Researcher: A lysine on one of the target's strands hydrogen-bonds to the backbone of this antibody Fv's CDR-H3 loop, flanked by the loop's aromatic rings. The target is a putative Se/S carrier protein-like domain-containing protein from Bacillota.

Target: MTYFSTFFTHSGAIKFSKLCIDKGIPSDSGPVPRKLSSNCGIGVKFEYDGPHEDLYTEDMERVYTLENNVYTLIADYD

Starting antibody: VH: QVQLVESGGGVVQPGRSLRLSCAASGFTFDDYYMHWVRQAPGKGLEWVAVMSDDGDYSDYVDSVKGRFTISRDNSKNTLYLQMNRLRAEDTAVYYCAREREVDWFSSDFSSSGGLDVWGQGTTVTVSS VL: DIQMTQSPSSLSASVGDRVTITCRASQGINKKLGWYQQKPGKAPKRLIYAASKLESGVPSRFSGSGSGTEFTLTISSVQPEDFVTYYCLQSLDFSLTFGGGTKVEIK

The predicted pose of the binder on its target:
């Protein structure tokens, strides 16, 4: 499953990115698209073969799935 | 044609202020994070500041915190750097640079972040 | 803060030599590294992005490799126009860090 997460803080996004690196989870970080609301401007895309809740951190704001050029909101922790 | 043009550099005394401008054209300015990068004479490149696309996030290199303010006006496609309490060590060429847009729907996890378009720079000289 | 250690700070080479420049990050940065060339009096130009991807219009003698903390720029056969300065840049977050630069000089 390909996910995209936004975060409440930039440090939270960086911590999550490092978690993905440490666990060998394919991931990429960068600017959140303008059409998505976010408290901080960093999002992380990641590939994980399970529910995103396995990787939950308290700075996660919103989680989307990425499919067919569509963001689908699946969790909102705001 | 994608272009960034800096202006507002000059020669000033220590303790004075300058405001730099960066005019953007040829792309949707509102969609990009923007940066200032400087280079002192004979020295390497130093990142100075970032401004988010919507203007709500900024950050600075420690040496300029509290003295420099980055801002943007999306209606004018312009990035600014207000430089207060200038010091001799602020003497540099100042570049405006665009952070590359990321395609999140790409199957590729090799991000294209980084500074893809640069202006030609504007020179700031701080001397007594 | 992510520190970038670039080496060497300068090197001498003859036309046709293979040149290798390295950058080391103080922590893992995935492939969020670019290589930049700067000619005297000019703005920097990106050569390589995402550690190994060649920018459009950049000669194929330039290549990048690495992931995580260790990164290399290679010029397979140095040309007269390549005797300039090179920088790496990490872009894991928005507080960017350049390496110290490498000046490539003619022997």
């Amino acid at each position: 499953m390909t996910y995209f997460s936004t975060f409440f803080t930039h440090s939270g996004a960086i911590k999550f990115s490092k978690l993905c690196i440490d666990k060998g989870i394919p991931s990429d970080s960068g600017p959140v698209p303008r059409k998505l609301s976010s408290n901080c401007g960093i999002g992380v895309k990641f590939e994980y073969d399970g529910p995103h809740e396995d990787l939950y951190t308290e700075d996660m704001e919103r989680v989307y799935t990425l499919e067919n050029n569509v963001y689908t909101l699946i969790a909102d922790y705001d | 044609q994608v272009q960034l043009v800096e202006s507002g550099g000059g020669v000033v005394q220590p303790g004075r202020s300058l405001r730099l401008s960066c005019a953007a054209s040829g792309f949707t300015f509102d969609d990009y994070y923007m940066h200032w990068v400087r280079q002192a004479p004979g020295k390497g490149l130093e990142w100075v500041a970032v401004m988010s696309d919507d203007g709500d996030y900024s950050d600075y290199v420690d040496s300029v915190k509290g003295r420099f303010t980055i801002s943007r006006d999306n209606s004018k496609n312009t990035l600014y750097l207000q430089m207060n309490r200038l010091r001799a060590e602020d003497t540099a060429v100042y570049y405006c640079a665009r952070e590359r847009e990321v395609d999140w729907f790409s199957s590729d996890f090799s991000s294209s972040g980084g500074l893809d378009v640069w202006g030609q720079g504007t020179t700031v000289t701080v001397s007594s | 803060d992510i520190q970038m250690t670039q080496s060497p700070s300068s090197l001498s080479a003859s036309v046709g030599d293979r040149v290798t420049i390295t950058c080391r990050a103080s922590q893992g940065i995935n492939k969020k590294l670019g290589w930049y060339q700067q000619k005297p009096g000019k703005a920097p130009k990106r050569l390589i992005y995402a550690a190994s991807k060649l920018e459009s219009g950049v000669p194929s003698r330039f290549s990048g490799s690495g992931s995580g903390t260790e990164f290399t720029l290679t010029i397979s056969s140095v040309q007269p126009e390549d005797f300039v300065t090179y920088y790496c840049l990490q872009s894991l977050d928005f507080s960017l860090t350049f390496g110290g630069g490498t000046k490539v000089e003619i022997k």

Modeller: All structures and outcomes here are computed predictions, untested by experiment. Numbering is sequential along each chain; antibody residues are marked heavy-chain or light-chain, and unmarked ones are the target's.

Researcher: What does heavy-chain S111N do in CDR-H3?

Modeller: Predicted affinity holds about level. Serine hydrogen-bonds to Asp28, whereas asparagine only grazes it, suggesting those bonds are dispensable here. The starting design remains the incumbent, on which candidates are built.

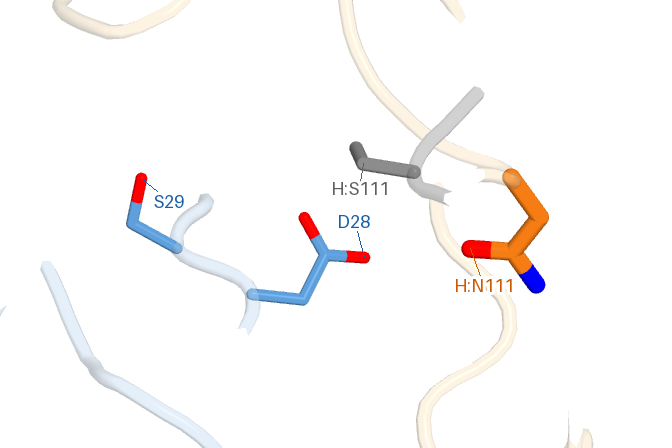
Heavy-chain S111N near Asp28 and Ser29, with the old side chain gray, the new orange and target residues blue. Here and below, any dashes link polar atoms that lie close in one sampled model; a bond that most other predictions lack is treated as absent in the text.

Researcher: And heavy-chain F105A/S106T/F109L, in the same loop?

Modeller: Predicted affinity falls. Alanine gives up packing on Leu66, Asn69, Val70 and Tyr71, leucine loses Phe46, and threonine keeps the backbone bond to Lys45. Lost aromatic surface is a plausible cause.

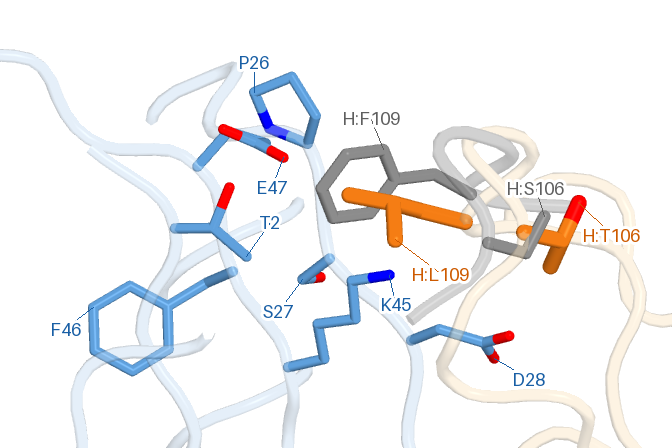
Heavy-chain F109L/S106T with Pro26, Lys45, Phe46 and Glu47.

Researcher: Heavy-chain D53S in CDR-H2, with light-chain F94S in CDR-L3?

Modeller: Predicted affinity rises, making this the incumbent. Heavy-chain position 53 still skims Arg34, while the light-chain serine sheds the ring's packing on His10, Pro31, Gly41 and Ile42. New contacts may compensate: heavy-chain Asp30 forms a salt bridge with Arg34, and heavy-chain Tyr57 and Glu99 meet Gly41 and Pro31 respectively. Neither swap can be credited alone.

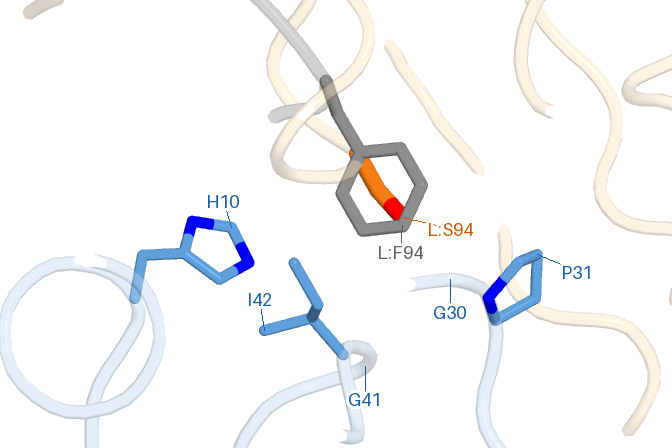
Light-chain F94S with His10, Pro31, Gly41 and Ile42.

Researcher: Heavy-chain Y57V in CDR-H2, with light-chain L92Y/D93E in CDR-L3?

Modeller: This candidate's predicted affinity falls. Valine loses tyrosine's hold on His10, Cys40 and Gly41. The light-chain pair reaches Ile21 but surrenders Ile14 and a backbone bond to Ser29, apparently a poor exchange.

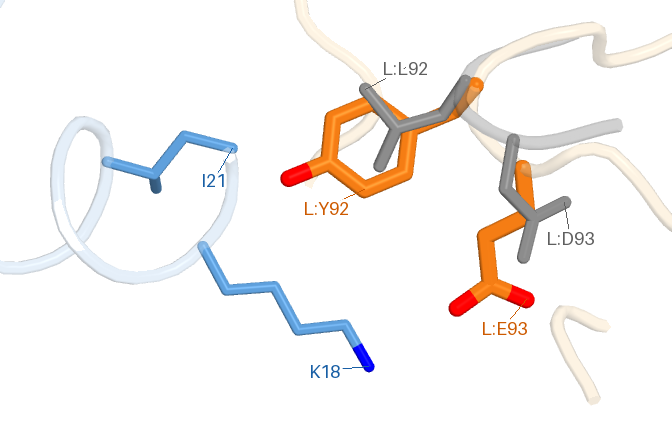
Light-chain L92Y/D93E near Lys18 and Ile21, with the old binder overlaid on the new pose.

Researcher: What about heavy-chain G113N in CDR-H3?

Modeller: Predicted affinity rises, and the swap is kept. Glycine makes no lasting contact, but asparagine rests against Pro31, probably filling unused space. Light-chain Asp93 gains a hydrogen bond to His10, while heavy-chain Tyr57 stops packing there.

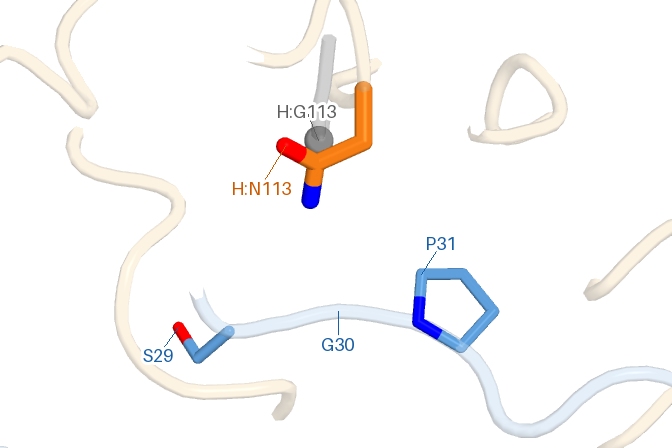
Heavy-chain G113N beside Ser29, Gly30 and Pro31.

Researcher: Heavy-chain D30E/W104S/F109W, spanning CDR-H1 and CDR-H3?

Modeller: Predicted affinity falls sharply. Heavy-chain Trp104 spreads across Phe4, Asp28 to Gly30, Pro33, Lys45 and Tyr71; serine reaches only Asn69 and Tyr71. Glutamate loses the Arg34 salt bridge, while the new tryptophan retains most of phenylalanine's contacts. Removing the broadly packed ring is the likeliest cause, though unproven.

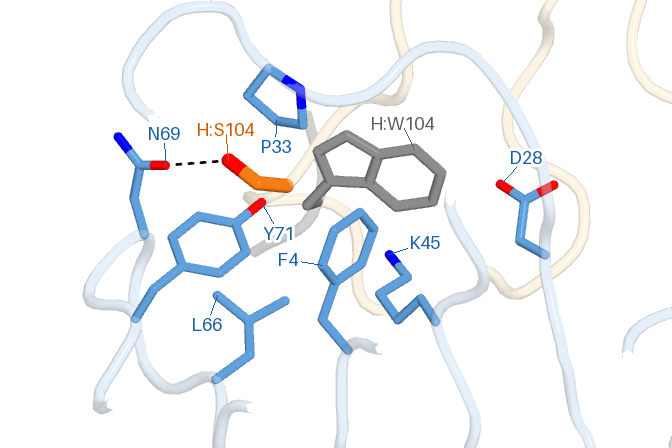
Heavy-chain W104S with Phe4, Pro33, Lys45, Asn69 and Tyr71.

Researcher: Heavy-chain Y57G/F105L?

Modeller: There is a large fall in predicted affinity. Glycine abandons Cys40 and Gly41, whereas leucine keeps phenylalanine's partners. That points toward the missing tyrosine without clearing leucine.

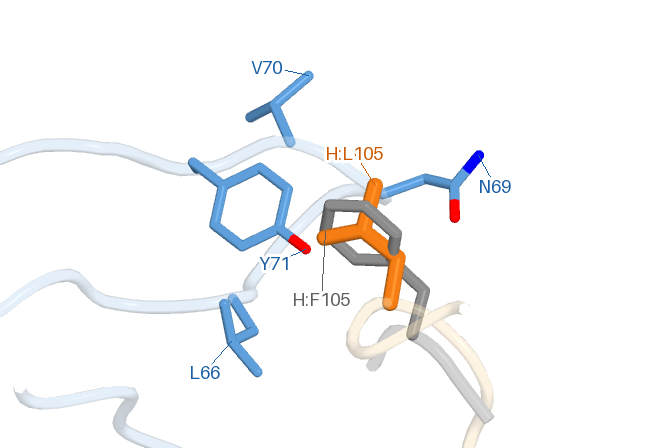
Heavy-chain F105L against Leu66, Asn69, Val70 and Tyr71.

Researcher: Heavy-chain E99G/F105L in CDR-H3, with light-chain D93F?

Modeller: Predicted affinity falls steeply. The original residues contact Pro31, the Leu66 patch, and His10 and Ile14, respectively. The candidate cannot be placed reliably, so there are no new contacts to interpret.

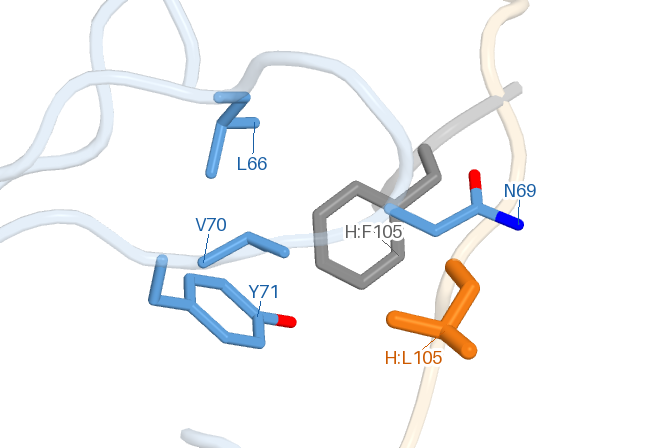
Heavy-chain F105L near Leu66 and Tyr71, with the candidate overlaid on the incumbent's pose.

Researcher: Light-chain S94A alone?

Modeller: Predicted affinity falls a long way. Both residues lie against Ile42, so local packing doesn't explain it. Elsewhere, the Arg34 salt bridge and some heavy-chain packing on Cys40 and Tyr71 disappear, hinting at an indirect role for the hydroxyl.

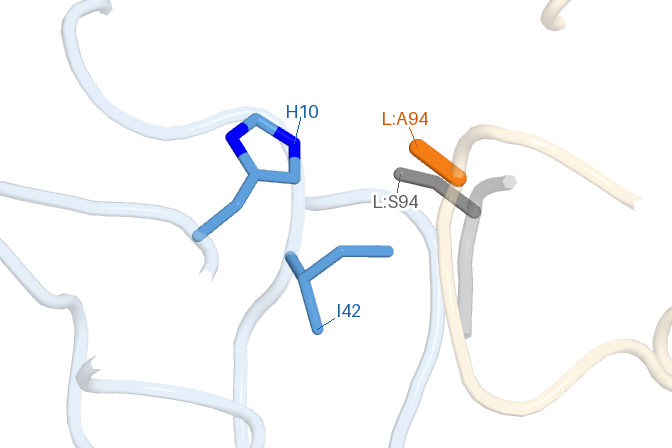
Light-chain S94A beside His10 and Ile42.

Researcher: Heavy-chain Y33H/Y57A, in CDR-H1 and CDR-H2?

Modeller: The pair brings a steep fall in predicted affinity. Heavy-chain Tyr33 covers Pro31 and hydrogen-bonds to the backbone of Val32 and Gly41; histidine merely brushes Pro31. Alanine loses Cys40 and Gly41. The shorter side chains seem unable to reach this surface.

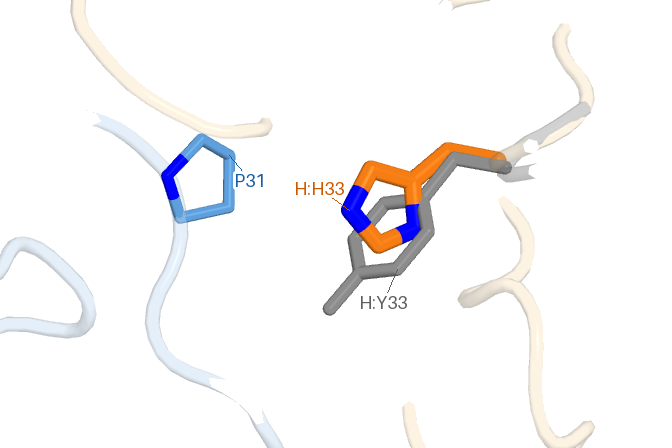
Heavy-chain Y33H near Pro31, with the old binder overlaid on the new pose.

Researcher: How does heavy-chain S111N fare on the present incumbent?

Modeller: Predicted affinity is essentially unchanged, so serine stays. This time asparagine preserves the Asp28 bonds and adds one to Ser29's backbone, perhaps offset by loss of the Arg34 salt bridge elsewhere.

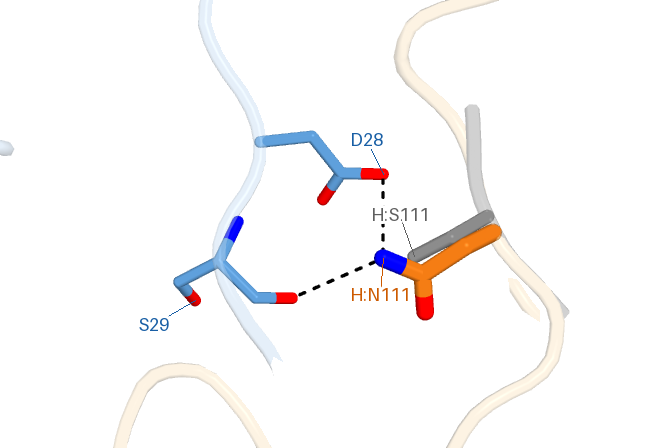
Heavy-chain S111N with Asp28 and Ser29.

Researcher: Heavy-chain D108H in CDR-H3, with light-chain S91R in CDR-L3?

Modeller: Predicted affinity falls heavily. Histidine keeps the backbone bond to Lys45, and arginine grazes Pro31 where serine grazes Ser29. However, the antibody shifts, and heavy-chain Tyr33 loses its bonds to Val32 and Gly41. Added bulk or positive charge may be responsible.

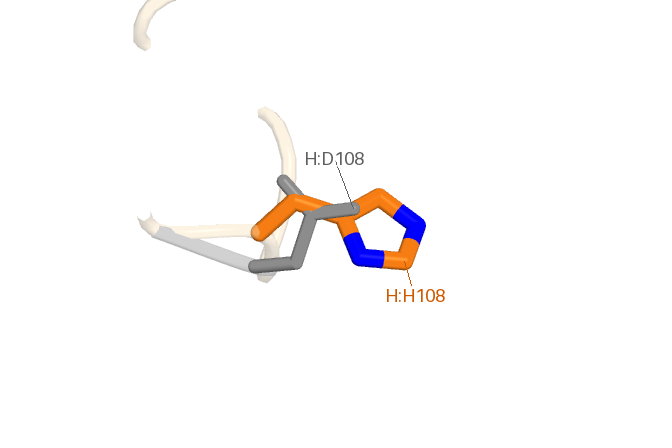
Heavy-chain D108H, with no target residue near enough to draw.

Researcher: Heavy-chain D30E/F105W?

Modeller: Predicted affinity falls far below the incumbent's. Glutamate loses aspartate's salt bridge and backbone bond to Arg34. Tryptophan gains Pro33 but leaves Leu66 and Val70. Both swaps preserve chemical character, so size and shape probably matter.

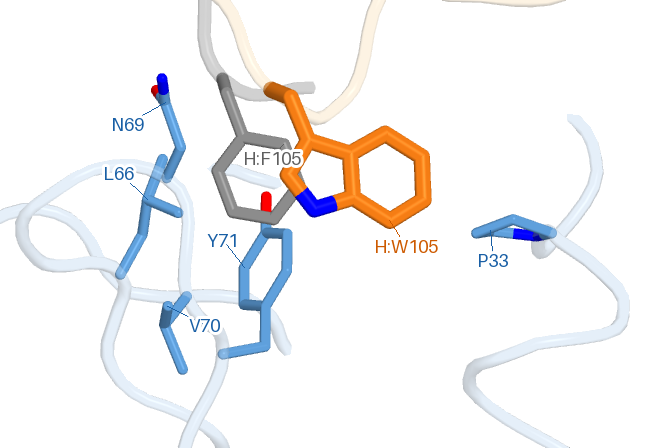
Heavy-chain F105W with Pro33, Leu66, Asn69, Val70 and Tyr71.

Researcher: Heavy-chain F109E?

Modeller: Predicted affinity falls. Phenylalanine lies across Pro26 to Asp28 and Lys45 to Glu47; glutamate finds no stable partner, and heavy-chain Asp108 loses its Lys45 bond. An acid likely suits this spot poorly, with Asp28 and Glu47 nearby.

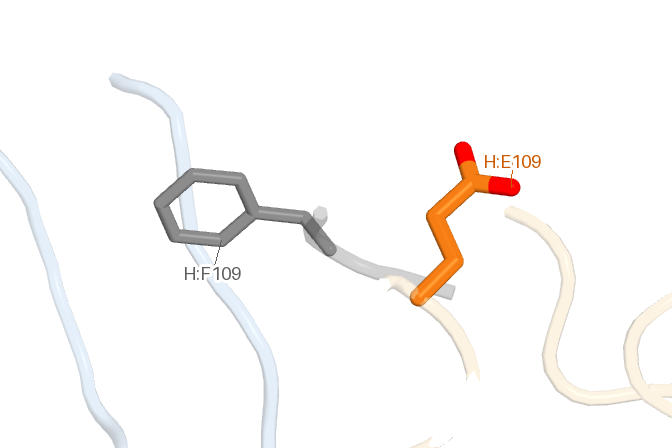
Heavy-chain F109E, with the old binder overlaid on the new pose and no target residue close enough to show.

Researcher: Heavy-chain D54G/S110D, in CDR-H2 and CDR-H3, with light-chain S95N in CDR-L3?

Modeller: Predicted affinity rises, and all three carry forward. The heavy-chain positions still only skim Arg34 and Asp28 respectively, while asparagine settles against His10, which serine hardly reaches. That packing may help, but its effect isn't isolated.

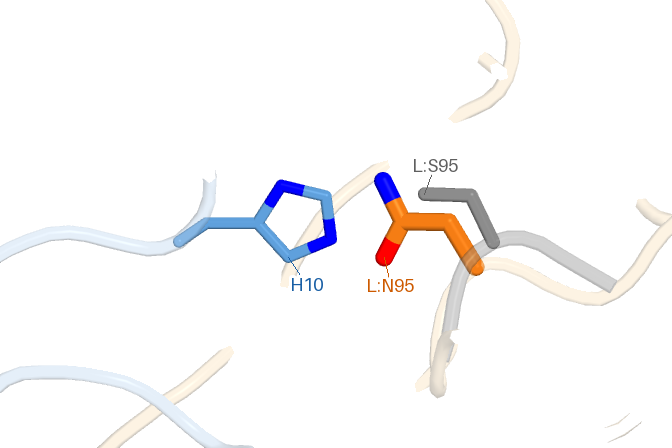
Light-chain S95N beside His10.

Researcher: Heavy-chain F105H?

Modeller: With this swap, predicted affinity falls. Histidine retains Asn69, Val70 and Tyr71 but loses Leu66, suggesting that a smaller, more polar ring covers this largely hydrophobic patch less well.

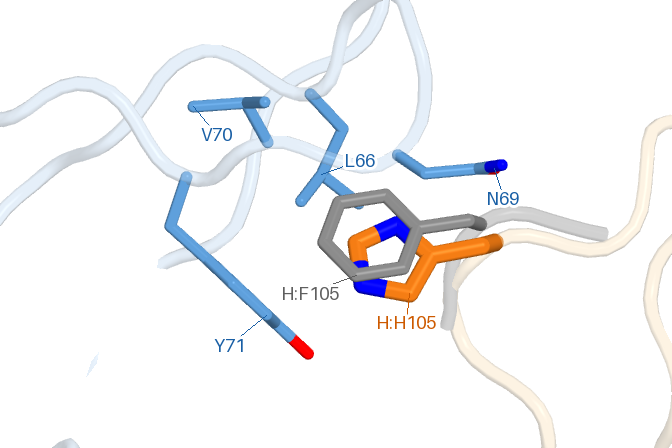
Heavy-chain F105H with Leu66, Asn69, Val70 and Tyr71.

Researcher: Which design is best overall?

Modeller: The incumbent, carrying heavy-chain D53S/D54G/S110D/G113N and light-chain F94S/S95N. Its predicted affinity is far above the starting design's, and its interface is confidently modelled.

Final antibody: VH: QVQLVESGGGVVQPGRSLRLSCAASGFTFDDYYMHWVRQAPGKGLEWVAVMSSGGDYSDYVDSVKGRFTISRDNSKNTLYLQMNRLRAEDTAVYYCAREREVDWFSSDFDSSNGLDVWGQGTTVTVSS VL: DIQMTQSPSSLSASVGDRVTITCRASQGINKKLGWYQQKPGKAPKRLIYAASKLESGVPSRFSGSGSGTEFTLTISSVQPEDFVTYYCLQSLDSNLTFGGGTKVEIK

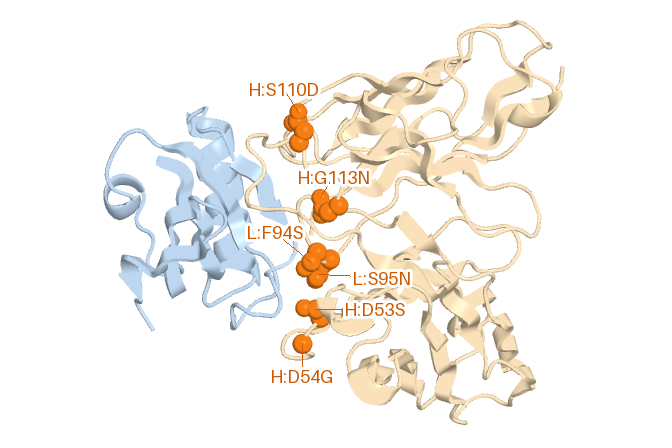
The whole final complex, target pale blue and binder pale orange, with side chains that differ from the start as orange spheres.

Researcher: So what does this target want from a binder?

Modeller: The predictions favor an aromatic CDR-H3 whose backbone bonds to Lys45: heavy-chain Trp104 across Phe4 and Pro33, heavy-chain Phe105 on the Leu66 patch, and heavy-chain Phe109 between Pro26 and Glu47. Single swaps support both phenylalanines. Evidence for the tryptophan comes from combined swaps, as it does for heavy-chain Tyr33 and Tyr57 around Gly41 and heavy-chain Asp30 by Arg34.

Around that core, they favor small polar side chains: heavy-chain Asn113 on Pro31, light-chain Ser94 by Ile42, and possibly light-chain Asn95 on His10. Heavy-chain position 111 accepts serine or asparagine. They disfavor polar replacements for those phenylalanines, alanine at light-chain position 94, and combinations that resize the contacting heavy-chain aromatics or add bulk and positive charge at heavy-chain 108 and light-chain 91.